Mutating an antibody Fv against YloU

The starting design was an antibody Fv of 223 residues, and the modelling could not say with confidence how it sat on its target, the putative alkaline shock family protein YloU from Nonomuraea.

The target: MTLPAHGVLIPAQRIPAEQRGRTRIEDRVVSSIALQAANEVEQVREVLHRRSPAARVDGDLTTIRVDVALDYPAPVRTIASEIRNHVARRVLELTGLEVAQVDVRVTSLEVRS

The starting design: VH: QVQLQESGPGLVKPSETLSLTCTVSGFVDDHDDFHWVRQAPGKGLEWLGVINLTGTTNYNTPFTSRLTISVDTSKNQFSLKLSSVTAADTAVYYCARQTFLGDWHWGQGTLVTVSS VL: EIVLTQSPDFQSVTPKEKVTITCRASQSIGPVLHWYQQKPDQSPKLLIKHVKRLMSGIPSRFSGSGSGTDFTLTINSLEAEDAATYYCQQTFDLPITFGQGTKLEIK

A model of the two together, with the target as the first chain:
């Protein structure tokens, strides 16, 4: 099975002002952990940073979506699985949150120069 | 509260293209995904495909040659075109929003009948 | 493709009794399993997300359990309004798939 070729790209979003302030602290912390964890996987060339956090927290549960560029050539399915597992483990270790889902979107395969 | 509304012709002739639009109102997150799902009379739910706000799509394998999903963020709409329809494509068609937290919000559905 | 198999396909149930519907996934999907209720001529209604998280407005008689490949929806005291078809759904991997459905009727 192949992952989506383009992943989910994040356009600008319309968020009420009060909602933006309230939800961003927990989301930003988990997002920072998730993005750092994704970057720790060897074949990850780059982890893309978007305006919206890579994570959302709902009580003791979190969902995570990370966009990555991988080194070419790459066994994309295997590396995506490694990223999912590593991100989920690190978030659980550092926050105690249950990680419901980690979506990994491979946006490009890049030749190392 | 996000609301979704399907619109389009209820009757389509065999071999023609089925075309539907989903209008989305309310707040959406740039991590949200938008799906088309259909249900033939008396049958289960069948996922057709997904699109995000940047236009990236993924289609269920049986439909890859006939299905096009597109988005127009300026109108808050996403659309479905299914070409070369047959009676087997008669179904209620739903659009749905999948939020980052895993919620699915469904439109009310629209019946499309493929008949001569 | 992840196949979801529900059991039973059909069940006729006396009001106030406990109902159990199972969903088995063809591979592990962690907690990424959701339950829907669908009444005739209506869109599917999300009851429970991520195995056990009850949606707002859903009666507490509904509950979910399970992990990995085996999941259960429970209605602890069936009400007449619960007559419907129930579907499990996974969103762990594409394509998104649903169970074949379980139709509950009232005796």
């Amino acid at each position: 099975m192949t992952l989506p070729a383009h992943g989910v790209l994040i356009p600008a979003q319309r968020i009420p002002a009060e909602q933006r302030g309230r939800t961003r602290i927990e989301d930003r912390v988990v997002s920072s952990i998730a993005l750092q964890a994704a970057n720790e996987v060897e074949q990850v060339r780059e982890v893309l940073h978007r305006r919206s956090p890579a994570a959302r927290v709902d009580g003791d549960l979190t969902t995570i979506r990370v966009d990555v560029a991988l080194d070419y050539p790459a066994p994309v399915r295997t590396i995506a699985s490694e990223i999912r597992n590593h991100v989920a483990r690190r978030v659980l270790e550092l926050t105690g949150l249950e990680v419901a889902q980690v979506d990994v979107r491979v946006t490009s395969l890049e030749v190392r120069s | 509260q996000v609301q979704l509304q399907e619109s389009g012709p209820g009757l389509v002739k065999p071999s023609e293209t089925l075309s539907l639009t989903c209008t989305v109102s309310g707040f959406v997150d740039d991590h949200d995904d938008f799906h088309w799902v259909r249900q033939a009379p008396g049958k289960g739910l069948e996922w057709l495909g997904v699109i995000n706000l940047t236009g990236t799509t993924n289609y269920n394998t049986p439909f890859t040659s006939r299905l096009t999903i597109s988005v127009d963020t300026s109108k808050n709409q996403f659309s479905l075109k299914l070409s070369s329809v047959t009676a087997a494509d008669t179904a209620v068609y739903y659009c749905a929003r999948q939020t980052f937290l895993g919620d699915w919000h469904w439109g009310q559905g629209t019946l499309v009948t493929v008949s001569s | 493709e992840i196949v979801l198999t529900q059991s039973p396909d059909f069940q006729s149930v006396t009001p106030k009794e406990k109902v159990t519907i199972t969903c088995r996934a063809s591979q592990s999907i962690g907690p990424v399993l959701h339950w829907y209720q669908q009444k005739p001529d209506q869109s599917p209604k999300l009851l429970i997300k991520h195995v056990k998280r009850l949606m707002s407005g859903i009666p507490s008689r509904f509950s979910g359990s399970g992990s990995g490949t085996d999941f259960t929806l429970t209605i602890n005291s069936l009400e007449a309004e619960d007559a419907a078809t129930y579907y499990c759904q996974q969103t762990f991997d594409l394509p998104i798939t649903f169970g074949q459905g379980t139709k509950l009727e009232i005796k």

All the structures and binding effects here were computed, and it would take experiments to confirm them. Antibody residues are labelled heavy or light and numbered sequentially along each chain, not by an antibody scheme. Each step was compared with the baseline, the best design up to that point.

Step 1. We began with glutamine in place of heavy Asp29, in CDR-H1, whose contacts were unknown. In silico, affinity declined relative to the baseline. The variant could not be placed reliably either, so no contact explained the loss.

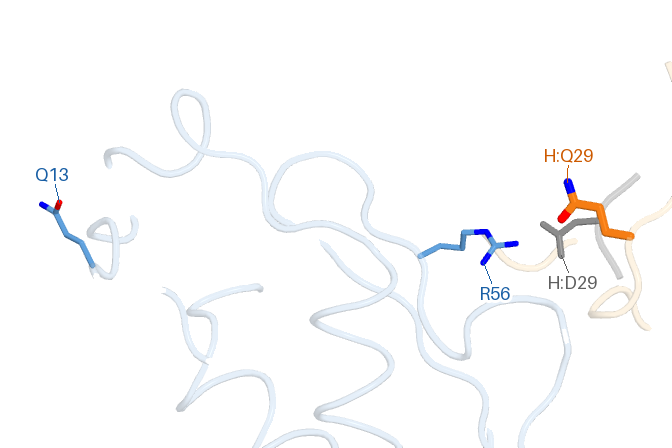
Glutamine (orange) in place of heavy Asp29 (gray), with target Gln13 and Arg56 in blue. In every panel, a dashed line is a polar contact in that particular model; the discussion ignores those that don't recur across predictions.

Step 2. Next door came tryptophan in place of heavy Asp30, which also had no assignable partner. With tryptophan present, the antibody's hold was predicted to loosen. The arrangement of the complex stayed uncertain, and so did the cause.

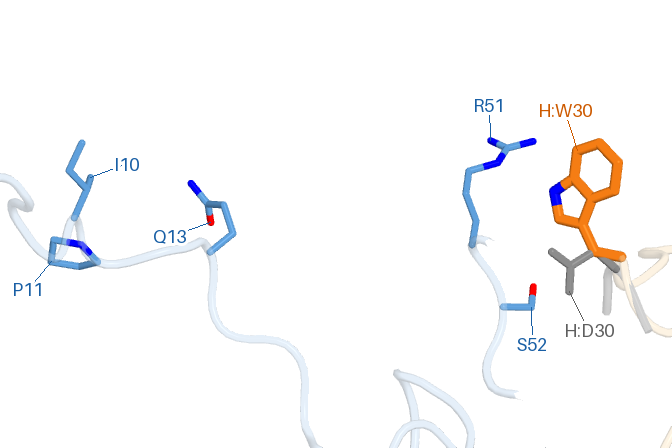
Tryptophan in place of heavy Asp30, with target Ile10, Pro11, Gln13, Arg51 and Ser52.

Step 3. Then came asparagine in place of heavy Asp29, still without known contacts. For predicted binding, the mutation was detrimental. Both neutral amides had now fallen short of aspartate, hinting that the charge mattered, though there was no dependable structure to show why.

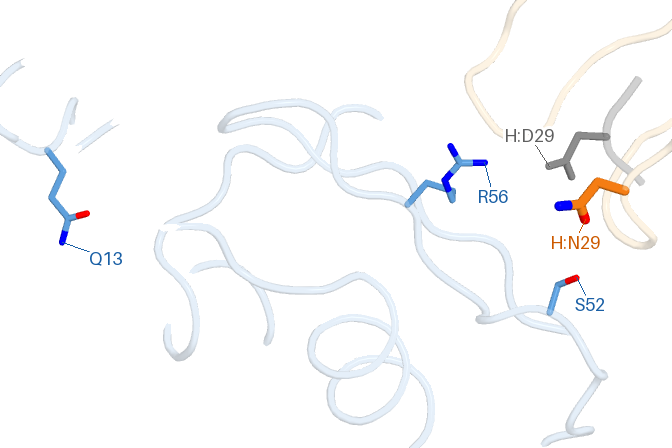
Asparagine in place of heavy Asp29, with target Gln13, Ser52 and Arg56.

Step 4. In CDR-H2, glutamate went in place of heavy Asn52, whose partners were likewise undefined. The mutation boosted predicted affinity and entered the baseline. The antibody now had a credible placement, with the glutamate forming a salt bridge to target Arg105. A longer, negatively charged side chain probably supplied an anchor against that arginine.

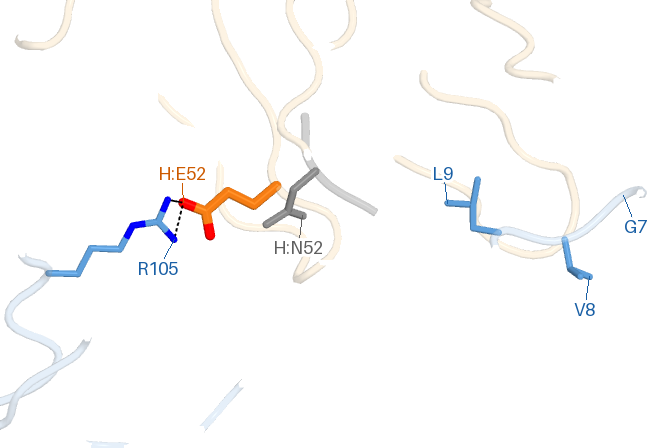
Glutamate in place of heavy Asn52, with target Gly7, Val8, Leu9 and Arg105.

Step 5. In CDR-L1, methionine went in place of light Pro31, which rested against target Ala100. Set against the baseline, the variant was expected to bind more tightly, and it was carried forward. The methionine only grazed target Glu98 and Ala100, so contacts hardly explained the gain. Removing proline's backbone constraint may have let the loop settle better.

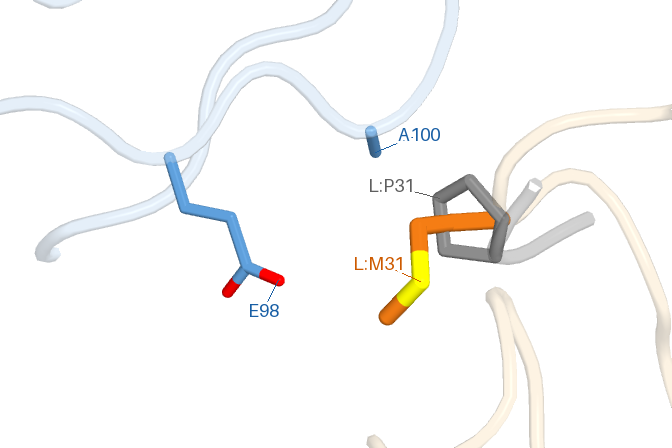
Methionine in place of light Pro31, with target Glu98 and Ala100.

Step 6. Back in CDR-H1, tyrosine went in place of heavy Val28, which had no lasting contact with the target. Here was the prediction: it bound about the same, and the baseline stood. The tyrosine lay against target Arg14 and made a backbone-to-backbone hydrogen bond with target Ile15. But the antibody shifted and heavy Thr73 left target Leu9, perhaps cancelling the benefit.

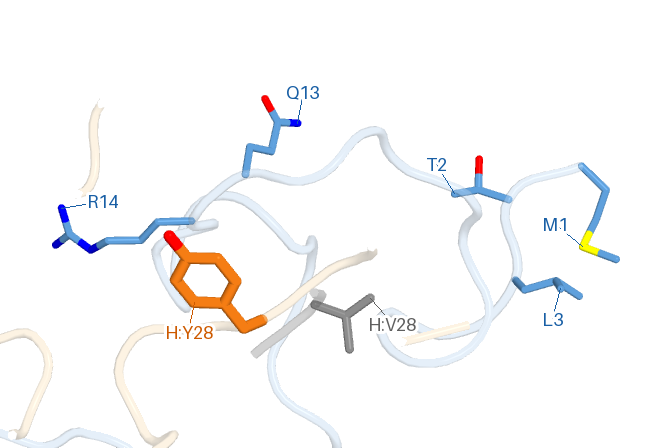
Tyrosine in place of heavy Val28, with target Met1, Thr2, Leu3, Gln13 and Arg14.

Step 7. In CDR-H3, serine went in place of heavy Phe100, which covered target Ala54, Ala55, Arg56, Thr63, Ile64 and Arg65, its backbone hydrogen-bonded to that threonine. Computed affinity fell below the baseline's. Serine kept the backbone bond and hydrogen-bonded to target Arg56, but the ring's packing vanished and heavy Leu101 left target Asp58. New contacts from heavy Asp30 to target Arg50 and Arg51 apparently could not replace a broad ring lying across the target's strands.

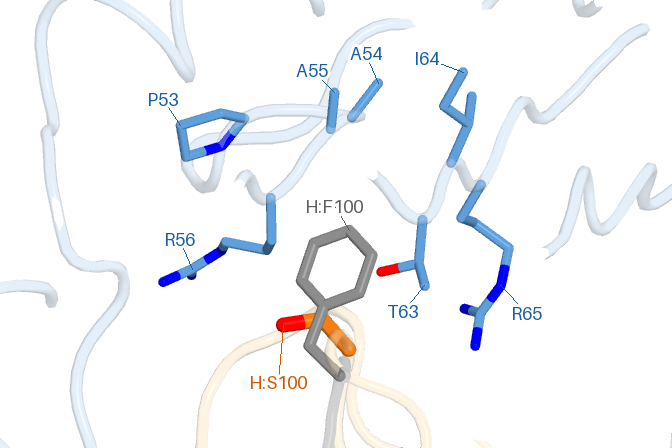
Serine in place of heavy Phe100, with target Pro53 to Arg56 and Thr63 to Arg65.

Step 8. Two mutations came together: leucine in place of heavy Asp30, which had no stable partner, and valine in place of heavy Leu101, which leaned from CDR-H3 on target Arg56 and Asp58. With both present, the modelled hold loosened. The new leucine found no partner, the valine touched the same two residues, and the antibody shifted, with light Lys49 gaining a salt bridge to target Asp58. These contacts gave no clear reason, and neither mutation could be blamed alone.

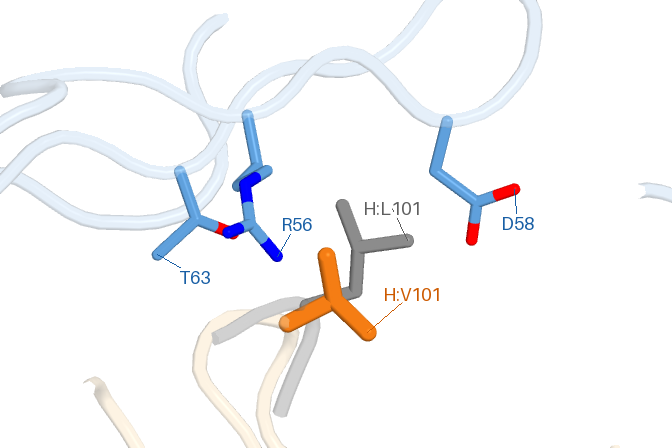
Valine in place of heavy Leu101, with target Arg56, Asp58 and Thr63.

Step 9. This step paired tryptophan in place of heavy Phe27, a CDR-H1 residue then without consistent contacts, with histidine in place of heavy Leu101, which lay on target Arg56 and Asp58. For predicted binding, the pair was severely detrimental. The complex could no longer be modelled reliably. A polar ring may have suited the leucine's spot poorly, but the bulky tryptophan could also have been responsible.

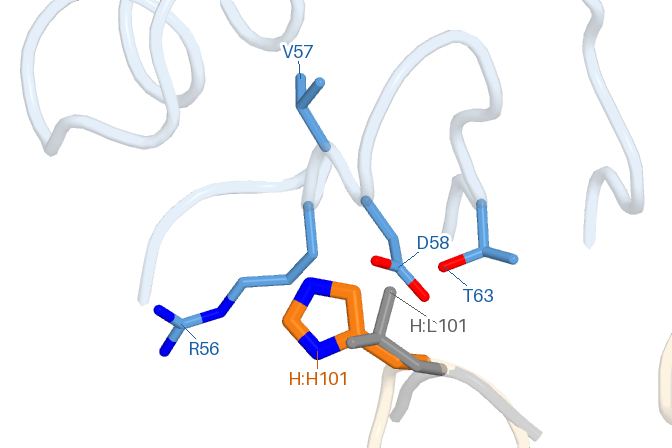
Histidine in place of heavy Leu101, with target Arg56, Val57, Asp58 and Thr63.

Step 10. Glutamate went in place of heavy Asp33, the CDR-H1 salt-bridge partner of target Arg65, and tyrosine in place of light Phe92, which met target Arg84 from CDR-L3. The mutations left predicted affinity about level and were not kept. The bridge survived, and the tyrosine kept the packing while adding a hydrogen bond to target Arg84. Although the antibody moved and heavy Thr73 lost target Leu9, both conservative replacements seemed to do their predecessors' jobs.

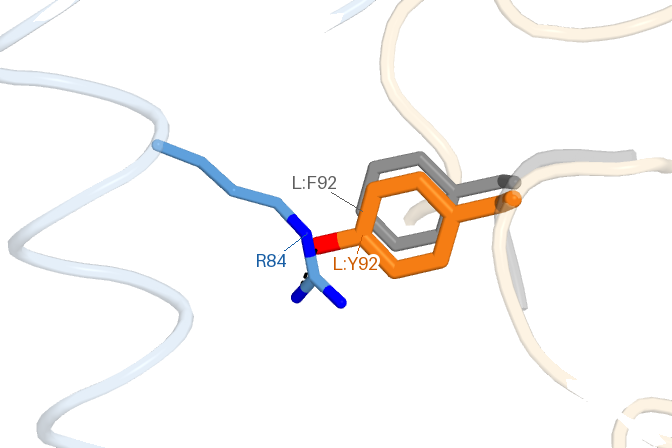
Tyrosine in place of light Phe92, with target Arg84.

Step 11. Next were aspartate in place of heavy His31, in CDR-H1, and phenylalanine in place of heavy Leu53, in CDR-H2. The histidine had touched target Ser52, hydrogen-bonded to its backbone, and bonded through its own backbone to target Arg65; the leucine had no regular partner. Against the baseline, the variant was predicted to bind far more tightly, and both mutations were kept. Both new residues packed against target Ser52, and the aspartate took over a salt bridge to target Arg56 from heavy Asp29. The antibody shifted, bringing heavy Val71, in the framework, onto target Leu9. A better-placed charge and added aromatic packing may both have helped, but their shares could not be separated.

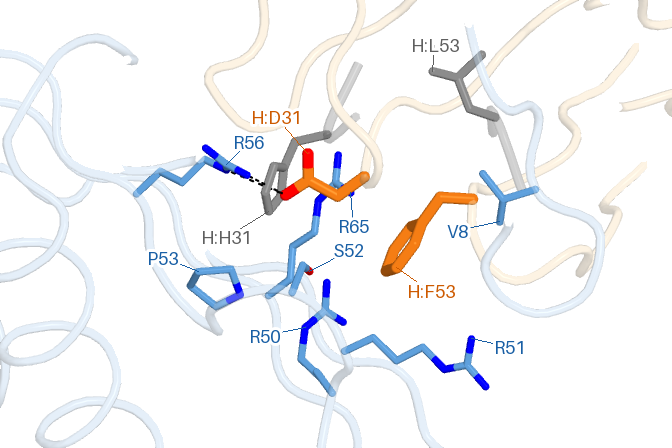
Aspartate in place of heavy His31 and phenylalanine in place of heavy Leu53, with target Val8, Arg50 to Pro53, Arg56 and Arg65.

Step 12. Isoleucine went in place of heavy Phe100, which now spanned target Ala55, Arg56, Thr63, Ile64 and Arg65. The computed verdict was that it bound much worse. Isoleucine kept the backbone hydrogen bond to target Thr63 but packed only against the arginines. Taken with serine, this suggested that the site needed a wide, flat ring, and that hydrophobicity alone was not enough.

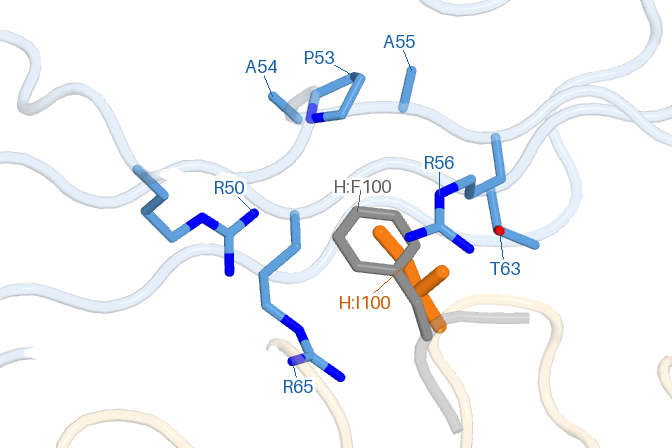
Isoleucine in place of heavy Phe100, with target residues including Ala55, Arg56, Thr63 and Arg65.

Step 13. Leucine went in place of heavy Glu52, the salt-bridge partner of target Arg105. In silico, affinity dropped far below the baseline's. Leucine still touched the arginine but could not pair with its charge, and CDR-H3 lost some contacts. Heavy Asp29, Asp30 and Asp31 gained bridges to target Arg56, Arg51 and Arg50, respectively, yet these apparently could not stand in for the missing one.

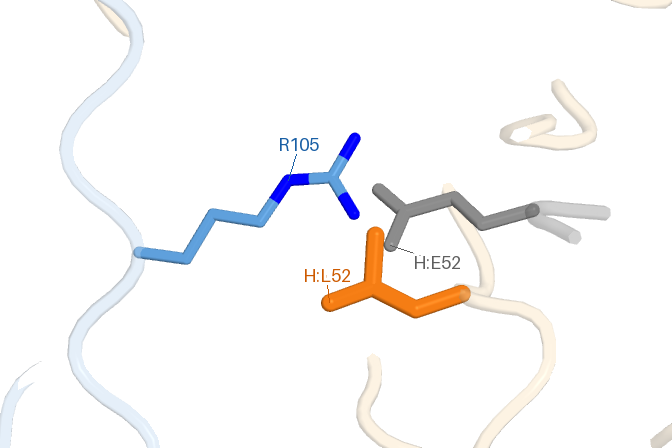
Leucine in place of heavy Glu52, with target Arg105.

Step 14. Tryptophan went in place of both heavy Phe27, by now against target Gln13 and Ile15, and heavy Asp31, which touched target Ser52 and bridged to Arg56. With the two present, the hold was expected to slacken. Heavy Trp27 kept only target Ile15. Heavy Trp31 spread over target Ser52, Pro53 and Arg56, with a backbone hydrogen bond to target Arg65. Bulk seemed a poor exchange for charge, though either mutation could have caused the loss.

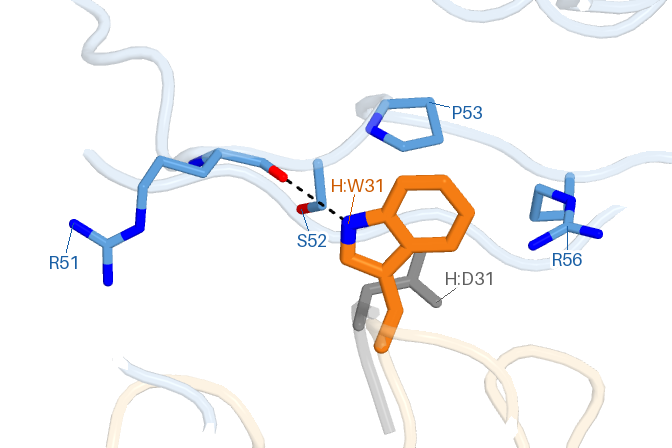
Tryptophan in place of heavy Asp31, with target Arg51, Ser52, Pro53 and Arg56.

Step 15. In CDR-L2, lysine went in place of light Arg53, which bridged to target Asp60 and Glu98 and rested on Leu61. For modelled binding, this was detrimental. Lysine stayed on target Leu61 but traded both acids for target Asp58, and heavy Phe100 lost its backbone hydrogen bond. Arginine's forked head probably spanned the two acids in a way that a single amine could not.

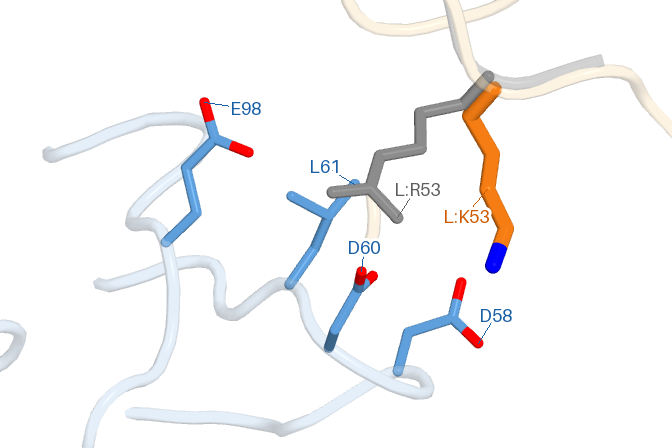
Lysine in place of light Arg53, with target Asp58, Asp60, Leu61 and Glu98.

Step 16. Glutamine went in place of heavy Asp31, the partner of target Ser52 and Arg56. The mutation compromised predicted affinity. Glutamine hydrogen-bonded to the backbone of target Pro53 and, through its own backbone, to target Arg65, while the bridge to target Arg56 reverted to heavy Asp29. As a lone mutation, it supported the idea that an acid at heavy position 31 served that arginine better.

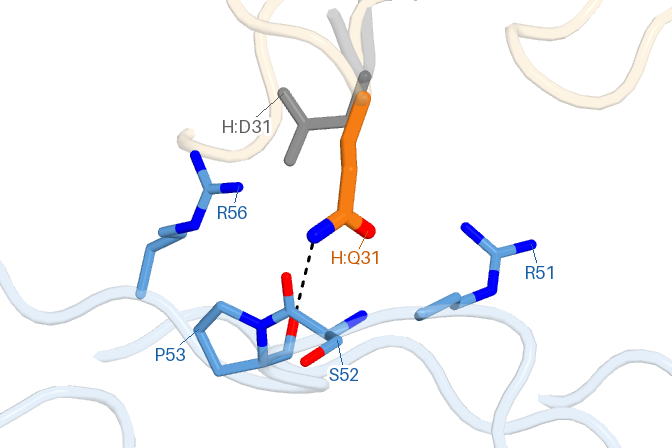
Glutamine in place of heavy Asp31, with target Arg51, Ser52, Pro53 and Arg56.

Step 17. Isoleucine went in place of heavy Phe27, which lay on target Gln13 and Ile15, and arginine in place of heavy Phe53, which lay on target Ser52. Variant and baseline were predicted to bind about equally, so the baseline stayed. The isoleucine found no lasting partner, the arginine sat near the like charge of target Arg50, and the antibody shifted, taking heavy Val71 off target Leu9. These seemingly unfavorable changes did not explain the tie.

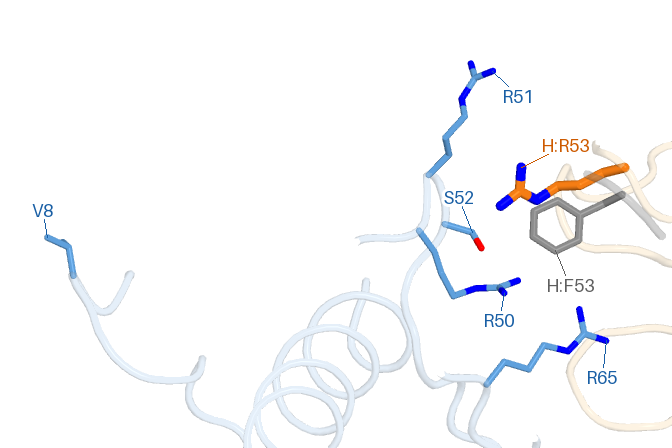
Arginine in place of heavy Phe53, with target Val8, Arg50, Arg51, Ser52 and Arg65.

The best design overall was the one from step 11, predicted to bind far better than the start. It carried aspartate in place of heavy His31, glutamate in place of heavy Asn52, phenylalanine in place of heavy Leu53 and methionine in place of light Pro31.

Its sequence: VH: QVQLQESGPGLVKPSETLSLTCTVSGFVDDDDDFHWVRQAPGKGLEWLGVIEFTGTTNYNTPFTSRLTISVDTSKNQFSLKLSSVTAADTAVYYCARQTFLGDWHWGQGTLVTVSS VL: EIVLTQSPDFQSVTPKEKVTITCRASQSIGMVLHWYQQKPDQSPKLLIKHVKRLMSGIPSRFSGSGSGTDFTLTINSLEAEDAATYYCQQTFDLPITFGQGTKLEIK

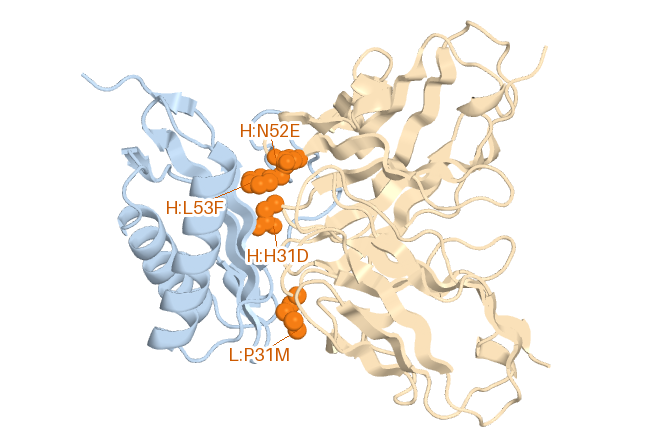
The whole final complex, with the target pale blue, the antibody pale orange and the side chains that differ from the start as orange spheres.

So what did this target want? The predictions favored acids facing its arginines: heavy Glu52 at target Arg105, heavy Asp31 at target Arg56, and heavy Asp33 at target Arg65, where glutamate also appeared acceptable. They favored the aromatic ring of heavy Phe100 across the target's strands, with heavy Leu101 beside it, although that leucine was only changed alongside other residues.

On the light chain, they favored Arg53 against target Asp60 and Glu98, with light Lys52 also pairing with that glutamate, and methionine over proline at light position 31. Light Val32, His50 and Thr91 gathered around target Gln101 but were never varied. There seemed to be more freedom at heavy positions 27, 28 and 53, and either phenylalanine or tyrosine served at light position 92.

Above all, the predictions argued against removing the charge at heavy position 52 or the ring at heavy position 100. They also disfavored neutralizing heavy Asp31 or putting lysine in place of light Arg53, even when new contacts appeared elsewhere.